A nanobody against glucosamine 6-phosphate N-acetyltransferase

Target sequence: MHMKKSGDYYVTVVEDVTLGQIVATATLIIEHKFIHSCAKRGRVEDVVVSDECRGKQLGKLLLSTLTLLSKKLNCYKITLECLPQNVGFYKKFGYTVSEENYMCRRFLK

Starting nanobody sequence: QVQLQESGGGLVQAGGSLRLSCAASRSFDDFLAQNWYRQPPGMQRELVATIFRRGETLYADSVKGRFTISRDRARNTVYLQMNSLKPEDTGVYYCNAAERDSSGLGLKNYWGQGTQVTVSS

This is the structural model for those sequences.
């Protein structure tokens, strides 16, 4: 497992050295809030685990690592957004569905 | 359905430089990471450098300070600038791209065909 800190970004990859490729990723982003006495919030993005490694509990390892890191950095919560079909996956790791909606306005490239 | 094409390999004397290129048939904004791997003669393939979707980079310890991964968004091309080359840098260099699969949790890898780099004493 390799982790790169770049400011408020913690990018994690897992390499299977036998396969010679990346088999999982996850990113933790630290968001600073002015309200709540400059509280911090963790945001998780880019969680993927290759099919070859799903039986090895690698998703659990990645998510647990980022959760512990956000606690160590004094974040008051950790959040993410996901496809509806993946809600059940994240519920296994203590996430609950938020009452708020994610709203998106896309600009063409 | 992504095609990756490496170029820029060759023979170079120790201390020299090479720049490898990897052109992608699709926008690299869709990839979570783009990577360079190398396979030294008679050895297993090893990760050399990574550039993530947001631009963060990661390097193998053996190449830190000598190699730089970068990309050109307009050309959908990833580069590996290799400076201060050593004989142990000899090998076949492979371009790789990783993206999220249709399930939203899985990973799909794409590989180029490889380009030979030979560093002579």
């Amino acid at each position: 497992m390799h982790m790169k800190k770049s400011g408020d970004y913690y990018v994690t990859v897992v390499e299977d050295v036998t396969l010679g490729q990346i088999v999982a990723t996850a990113t933790l982003i630290i968001e600073h809030k002015f309200i709540h006495s400059c509280a911090k919030r963790g945001r998780v993005e880019d969680v993927v685990v290759s099919d070859e490694c799903r039986g090895k509990q690698l998703g659990k390892l990645l998510l647990s690592t980022l959760t512990l890191l956000s606690k160590k950095l004094n974040c008051y919560k950790i959040t993410l957004e996901c496809l509806p079909q993946n809600v059940g996956f994240y519920k296994k790791f203590g996430y609950t569905v938020s009452e708020e909606n994610y709203m998106c306005r896309r600009f063409l490239k | 359905q992504v095609q990756l094409q490496e170029s820029g390999g060759g023979l170079v004397q120790a201390g020299g430089s090479l720049r490898l290129s990897c052109a992608a048939s699709r926008s690299f904004d869709d990839f979570l990471a783009q990577n360079w791997y190398r396979q030294p003669p008679g050895m297993q393939r090893e990760l050399v450098a990574t550039i993530f979707r947001r631009g963060e980079t990661l390097y193998a310890d053996s190449v830190k300070g000598r190699f730089t991964i970068s990309r050109d968004r307009a050309r959908n091309t990833v580069y590996l600038q290799m400076n201060s080359l050593k004989p142990e840098d000899t090998g076949v260099y492979y371009c790789n791209a990783a993206e999220r699969d249709s399930s939203g949790l899985g990973l799909k890898n794409y590989w180029g065909q490889g380009t030979q780099v030979t560093v002579s004493s």

The site on the target, glucosamine 6-phosphate N-acetyltransferase, spanned strands, loops and a helical patch. It offered nonpolar surface at Val11, Val13, Ile22, Val23 and Val48, an acidic pair in Glu45 and Asp46, and aromatic rings at Tyr9, Phe89 and Tyr90. The nanobody engaged it with all three binding loops (CDR1, CDR2 and CDR3) and part of its framework. All structures and outcomes described here were computed, and experiments might show something different.

1. Predicted affinity for the mutant with Leu105 to Tyr and Leu107 to Phe went down sharply. In the starting CDR3, Leu105 had rested against the target's Asn86, Phe89 and Tyr90, and Leu107 against its Ile22, Val23, Val48 and Ser50. The mutant could not be placed reliably, so crowding by either ring remained a conjecture.

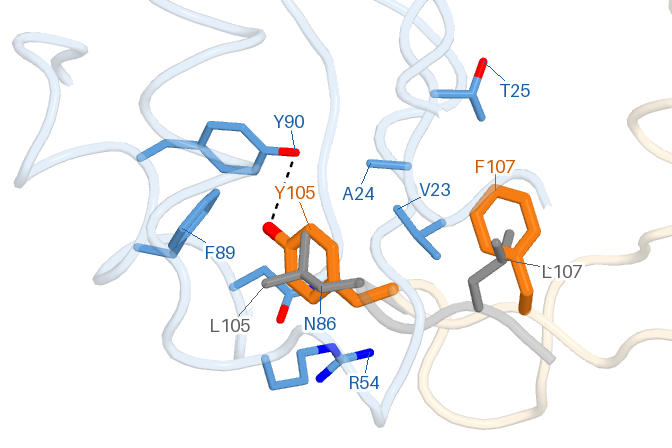
Binder Leu105 to Tyr and Leu107 to Phe, with old side chains gray, new ones orange, and target residues including Val23, Phe89 and Tyr90 blue. These views use one predicted model apiece and draw its polar contacts as dashes; the text goes by what most predictions agree on, which may be fewer bonds.

2. The binder was modified by Arg54 to Ala and Gly106 to Tyr, and its modelled affinity fell steeply. Its Arg54, in CDR2, had formed salt bridges with target Glu45 and Asp46, while Gly106, in CDR3, had only grazed target Val48, Val49 and Arg54. No dependable structure emerged, but lost contact at one position or excess bulk at the other was plausible.

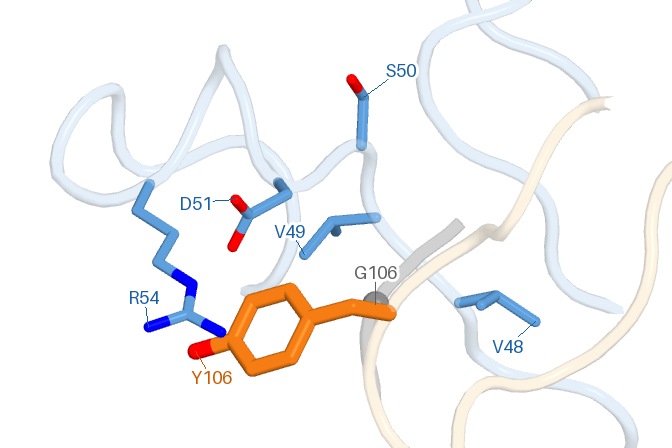
Binder Gly106 to Tyr beside target Val48, Val49 and Arg54.

3. Here Leu32 to Glu and Glu56 to His were examined, and predicted binding was greatly diminished. Leu32, in CDR1, had lain against target Asp46 and Val48, and Glu56, in CDR2, against target Val11. The new contacts were uncertain, although a carboxylate brought close to Asp46 would probably have been repelled.

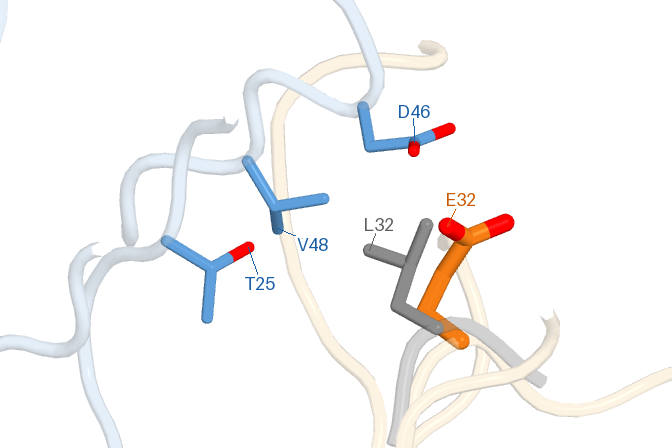
Binder Leu32 to Glu with target Thr25, Asp46 and Val48.

4. This mutant carried Arg54 to Tyr and Ser103 to Leu, a pair computed to destabilize binding. Tyrosine removed the charge facing the target's acidic pair, and leucine enlarged a CDR3 residue that had shared a backbone hydrogen bond with target Asn86. With two substitutions and no trustworthy model of the complex, the loss could not be assigned to either.

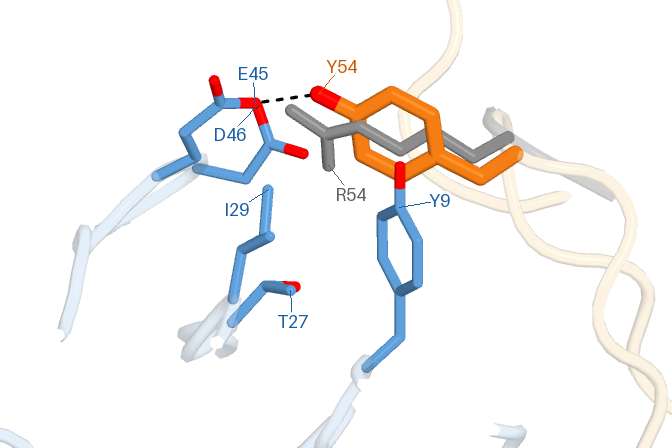
Binder Arg54 to Tyr among target Tyr9, Ile29, Glu45 and Asp46.

5. Given Arg100 to His and Leu105 to Glu, expected binding dropped heavily. Arg100, in CDR3, had paired with target Asp46, hydrogen-bonded to the backbone of Val47 and touched Val48. The mutant's arrangement was unresolved, but replacing Leu105 with a charged residue beside the target's aromatic rings probably carried a desolvation cost.

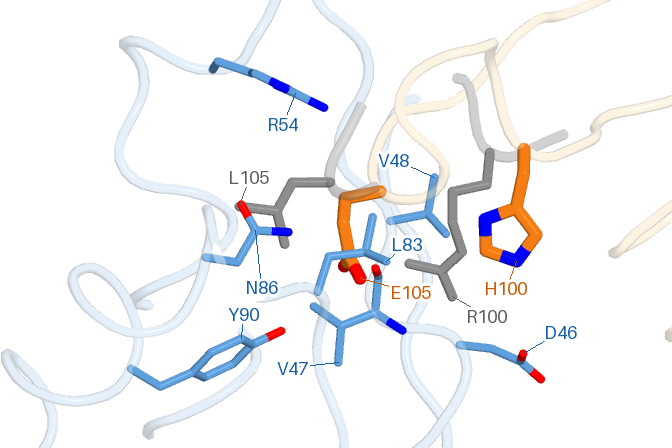
Binder Arg100 to His and Leu105 to Glu with target Asp46, Val48, Asn86 and Tyr90.

6. For the Phe52 to Tyr and Ser103 to Trp mutant, predicted affinity went far down. Phe52, in CDR2, had covered target Val11 and Val13, whose side chains offered no partner for a hydroxyl. Tryptophan might equally have been too large for the binder's loop near target Asn86, and no reliable structure distinguished these explanations.

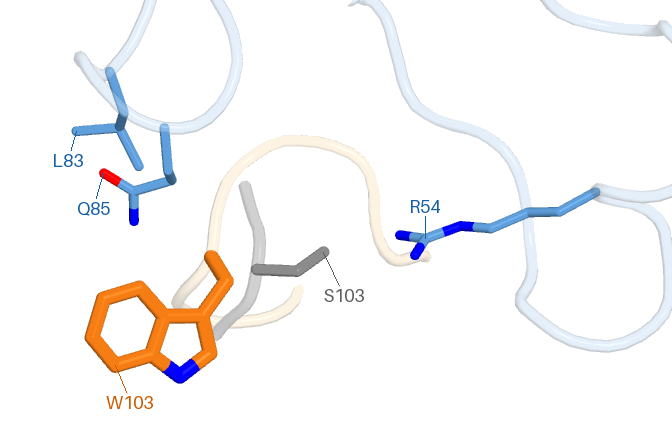
Binder Ser103 to Trp near target Arg54, Leu83 and Gln85.

7. Leu58 to Thr and Gly106 to Ala were introduced, and computed affinity fell. Both original residues had made only glancing contact, Leu58 of CDR2 with target His2, Lys4 and Val13. Those contacts did not explain the loss, and the new ones were undetermined. Possibly CDR3 depended on the small size or backbone freedom of glycine.

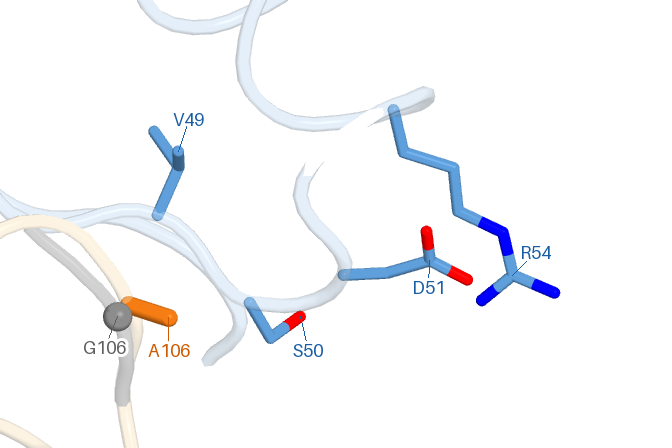
Binder Gly106 to Ala alongside target Val49, Ser50, Asp51 and Arg54.

8. When Leu58 to Pro and Ser102 to Thr were examined, modelled binding was diminished. Ser102, in CDR3, had merely brushed target Gln85, so neither position had much direct contact to lose. Proline removes a backbone hydrogen-bond donor and might have distorted CDR2, though the model was too uncertain to show this.

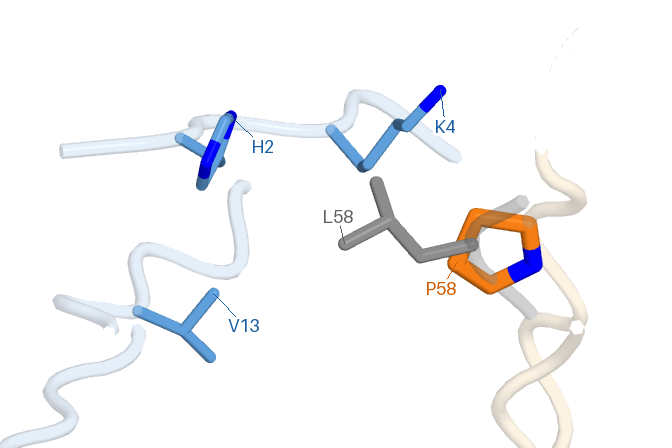
Binder Leu58 to Pro with target His2, Lys4 and Val13.

9. The substitutions were Leu32 to Asp and Thr50 to Ile, and the predicted effect on binding was destabilizing. Thr50, in CDR2, had scarcely reached target Ile22. No clear binding geometry was obtained, but as in mutant 3, an acid replaced the leucine next to target Asp46, again suggesting repulsion and lost nonpolar contact.

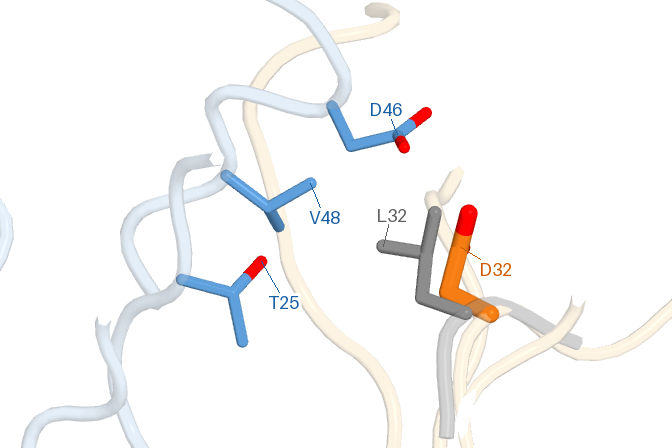
Binder Leu32 to Asp beside target Thr25, Asp46 and Val48.

10. With Phe52 to Glu and Gly106 to Asp, computed binding dropped sharply. The first substitution exchanged the ring covering target Val11 and Val13 for a charge, and the second added a charge near target Val48 and Val49. Either acid could have been costly to shield from water, although neither could be located with confidence.

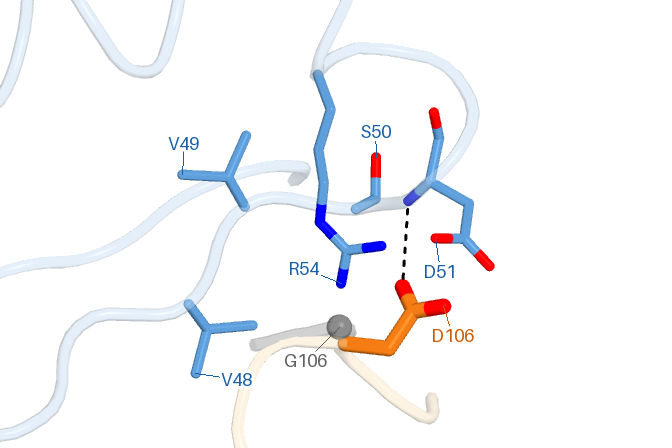
Binder Gly106 to Asp with target Val48, Val49, Asp51 and Arg54.

11. Predicted affinity for the mutant combining Arg100 to Trp and Leu107 to Val went down greatly. Tryptophan put a rigid, bulky ring where a flexible chain had reached target Asp46, and valine shortened the side chain that had met target Ile22 and Val23. In the absence of a credible complex, overfilling one space and underfilling the other both remained possible.

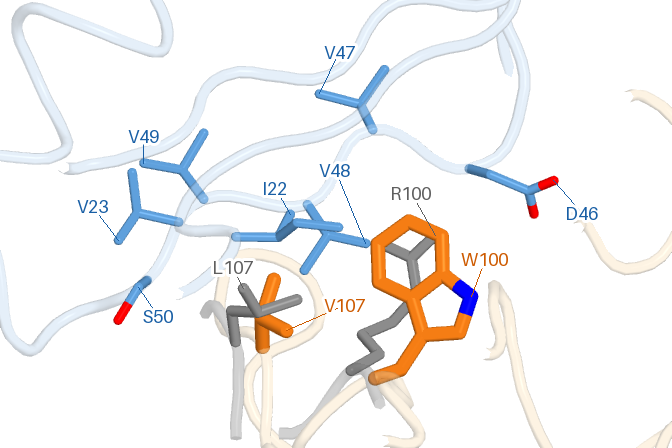
Binder Arg100 to Trp and Leu107 to Val with target Ile22, Val23, Asp46 and Val48.

12. The binder received Arg100 to Tyr and Gly104 to Met, and its expected affinity fell a long way. Gly104, in CDR3, had skimmed target Val47, Val48, Leu83 and Asn86, perhaps with little room for a side chain. The new geometry was unsettled, but tyrosine, like histidine and tryptophan, also brought a ring to binder position 100.

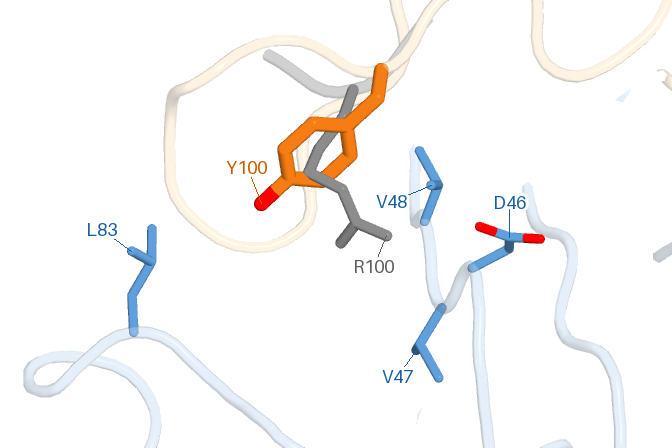
Binder Arg100 to Tyr near target Asp46, Val47, Val48 and Leu83.

13. Next Gly104 to Glu and Leu105 to Ala were examined, and predicted binding was severely diminished. Alanine lacked the reach of leucine toward target Phe89 and Tyr90, while glutamate added bulk and charge immediately beside it. Both were plausible causes, though the mutant had no well-defined placement. The starting nanobody remained the best design so far.

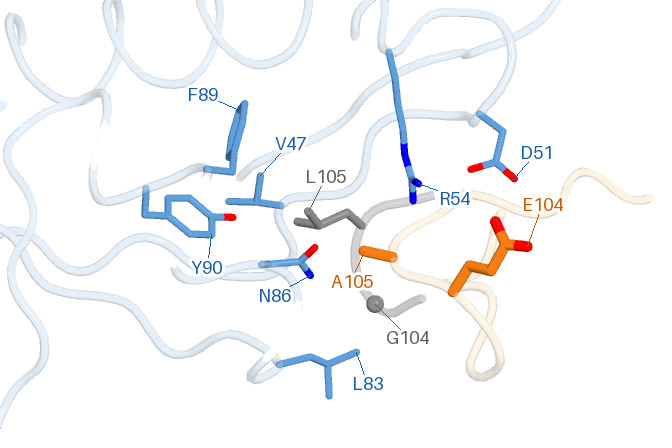
Binder Gly104 to Glu and Leu105 to Ala with target Leu83, Asn86, Phe89 and Tyr90.

14. This mutant carried Thr57 to Leu and Leu107 to Met, a pair computed to stabilize binding. Met107 kept the leucine's contacts and also reached target Ala24, suggesting that a longer, unbranched chain followed this nonpolar surface better. Position 57, in CDR2, retained its backbone hydrogen bond with target Lys4, while binder Arg54 lost its packing against target Glu45. Neither substitution was tested alone, and both were carried forward.

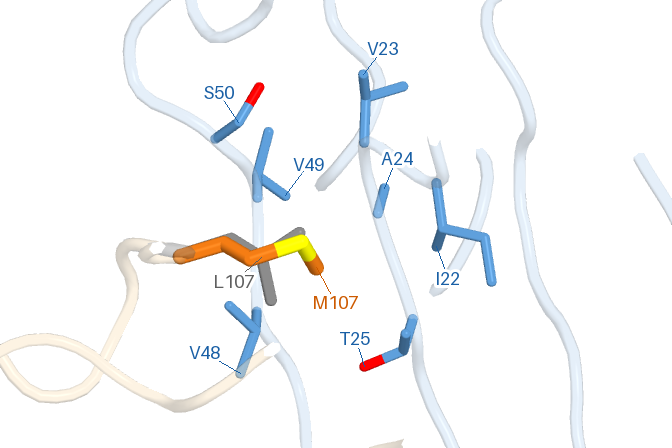
Binder Leu107 to Met among target Ile22, Val23, Ala24, Val48 and Ser50.

15. Given Leu32 to Ile and Glu56 to Val, modelled binding rose far above that of the best design so far. Ile32 preserved contact with target Asp46 and Val48. Whereas Glu56 had leaned only on target Val11, valine also met Lys4, Ser6 and Tyr9, so a compact, uncharged residue appeared to suit this patch. There were costs: binder Arg100 lost its hydrogen bond to target Val47, binder Met107 and Trp111 lost their packing against target Ala24 and Gln21 respectively, and binder Lys64 approached the similarly charged target Lys4. Both substitutions were kept.

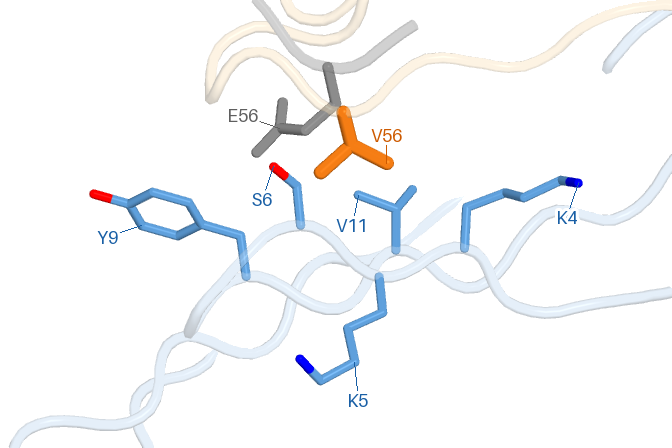
Binder Glu56 to Val with target Lys4, Ser6, Tyr9 and Val11.

16. Predicted affinity for the Arg54 to Tyr and Arg100 to Ala mutant went up. Binder Arg54 had paired with target Glu45 but had also sat near the positive target Arg43. Tyr54 avoided that repulsion, lay against target Tyr9, Ile29 and Glu45, and hydrogen-bonded to Glu45. Ala100 gave up the salt bridge to target Asp46 and hardly met Val48, while binder Leu105 gained contact with target Val47, and Met107 with target Ile22 and Ala24. A small residue may have let CDR3 settle closer. The same tyrosine had appeared in mutant 4, so the partner substitution or the background evidently mattered. Both substitutions joined the best design so far.

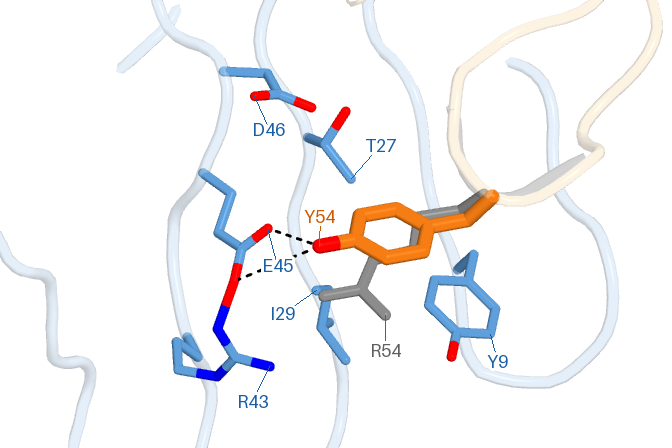
Binder Arg54 to Tyr beside target Tyr9, Ile29, Arg43 and Glu45.

17. The binder was modified by Thr50 to Ser and Leu105 to Phe, and its computed affinity held about steady. Phe105 reproduced the leucine's contacts, including the backbone hydrogen bond with target Val49, and Ser50 stayed at the fringe of target Ile22. New contacts from binder Phe52 to target Thr25 and binder Leu58 to target Val13 brought no clear benefit. Neither substitution was retained.

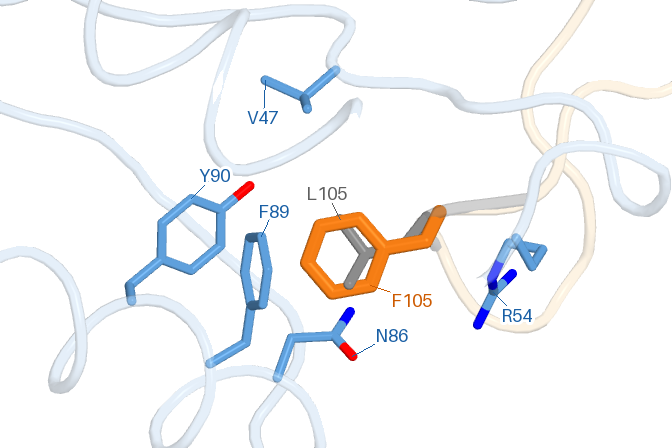
Binder Leu105 to Phe among target Val47, Asn86, Phe89 and Tyr90.

18. Here Ser102 to Arg and Ser103 to Thr were examined, and predicted binding was essentially unaffected. Arg102, like the serine, only brushed target Leu83 and Gln85, and Thr103 kept the backbone hydrogen bond with target Asn86. Apart from binder Val56 reaching target Lys5, little changed, and the substitutions were not adopted.

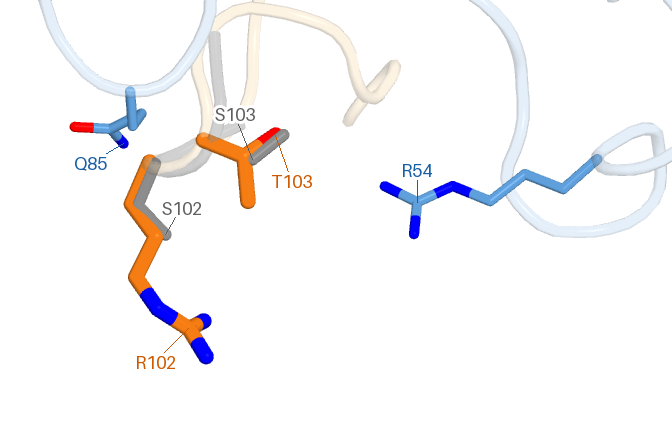
Binder Ser102 to Arg and Ser103 to Thr near target Arg54 and Gln85.

The best design overall was mutant 16, which combined Leu32 to Ile, Arg54 to Tyr, Glu56 to Val, Thr57 to Leu, Arg100 to Ala and Leu107 to Met. It was predicted to bind far better than the starting nanobody, and its interface was modelled with confidence.

Final nanobody sequence: QVQLQESGGGLVQAGGSLRLSCAASRSFDDFIAQNWYRQPPGMQRELVATIFRYGVLLYADSVKGRFTISRDRARNTVYLQMNSLKPEDTGVYYCNAAEADSSGLGMKNYWGQGTQVTVSS

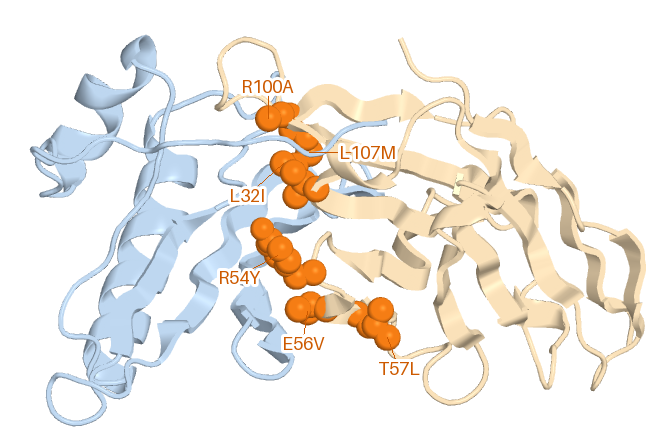
The whole final complex, with the target pale blue, the binder pale orange and the side chains that differ from the start as orange spheres.

The predictions favored a binder that covered this site with well-fitted, mostly nonpolar side chains. In CDR3, this meant leucine or phenylalanine at 105, against target Phe89 and Tyr90, and methionine at 107, along target Ile22 to Ala24. Both positions also made backbone hydrogen bonds with target Val49. Around them, the favored designs had small residues: alanine at 100, serine or threonine at 103, and glycine at 104 and 106.

In the other loops, the predictions favored an aliphatic residue at 32, phenylalanine at 52, tyrosine at 54 and valine at 56. Framework Tyr37 and Leu47 extended the interface around target Ile22. Binder Arg53 kept a salt bridge to target Asp46, whereas those from positions 54 and 100 could be given up.

The disfavored mutants carried acids at binder positions 32, 52 or 104 to 106, rings at 100, large residues at 103, or replacements for Leu58 or either glycine. Tyrosine or alanine at 105 and phenylalanine or valine at 107 also accompanied large predicted losses. Because every substitution was made alongside another, each of these preferences remained an inference.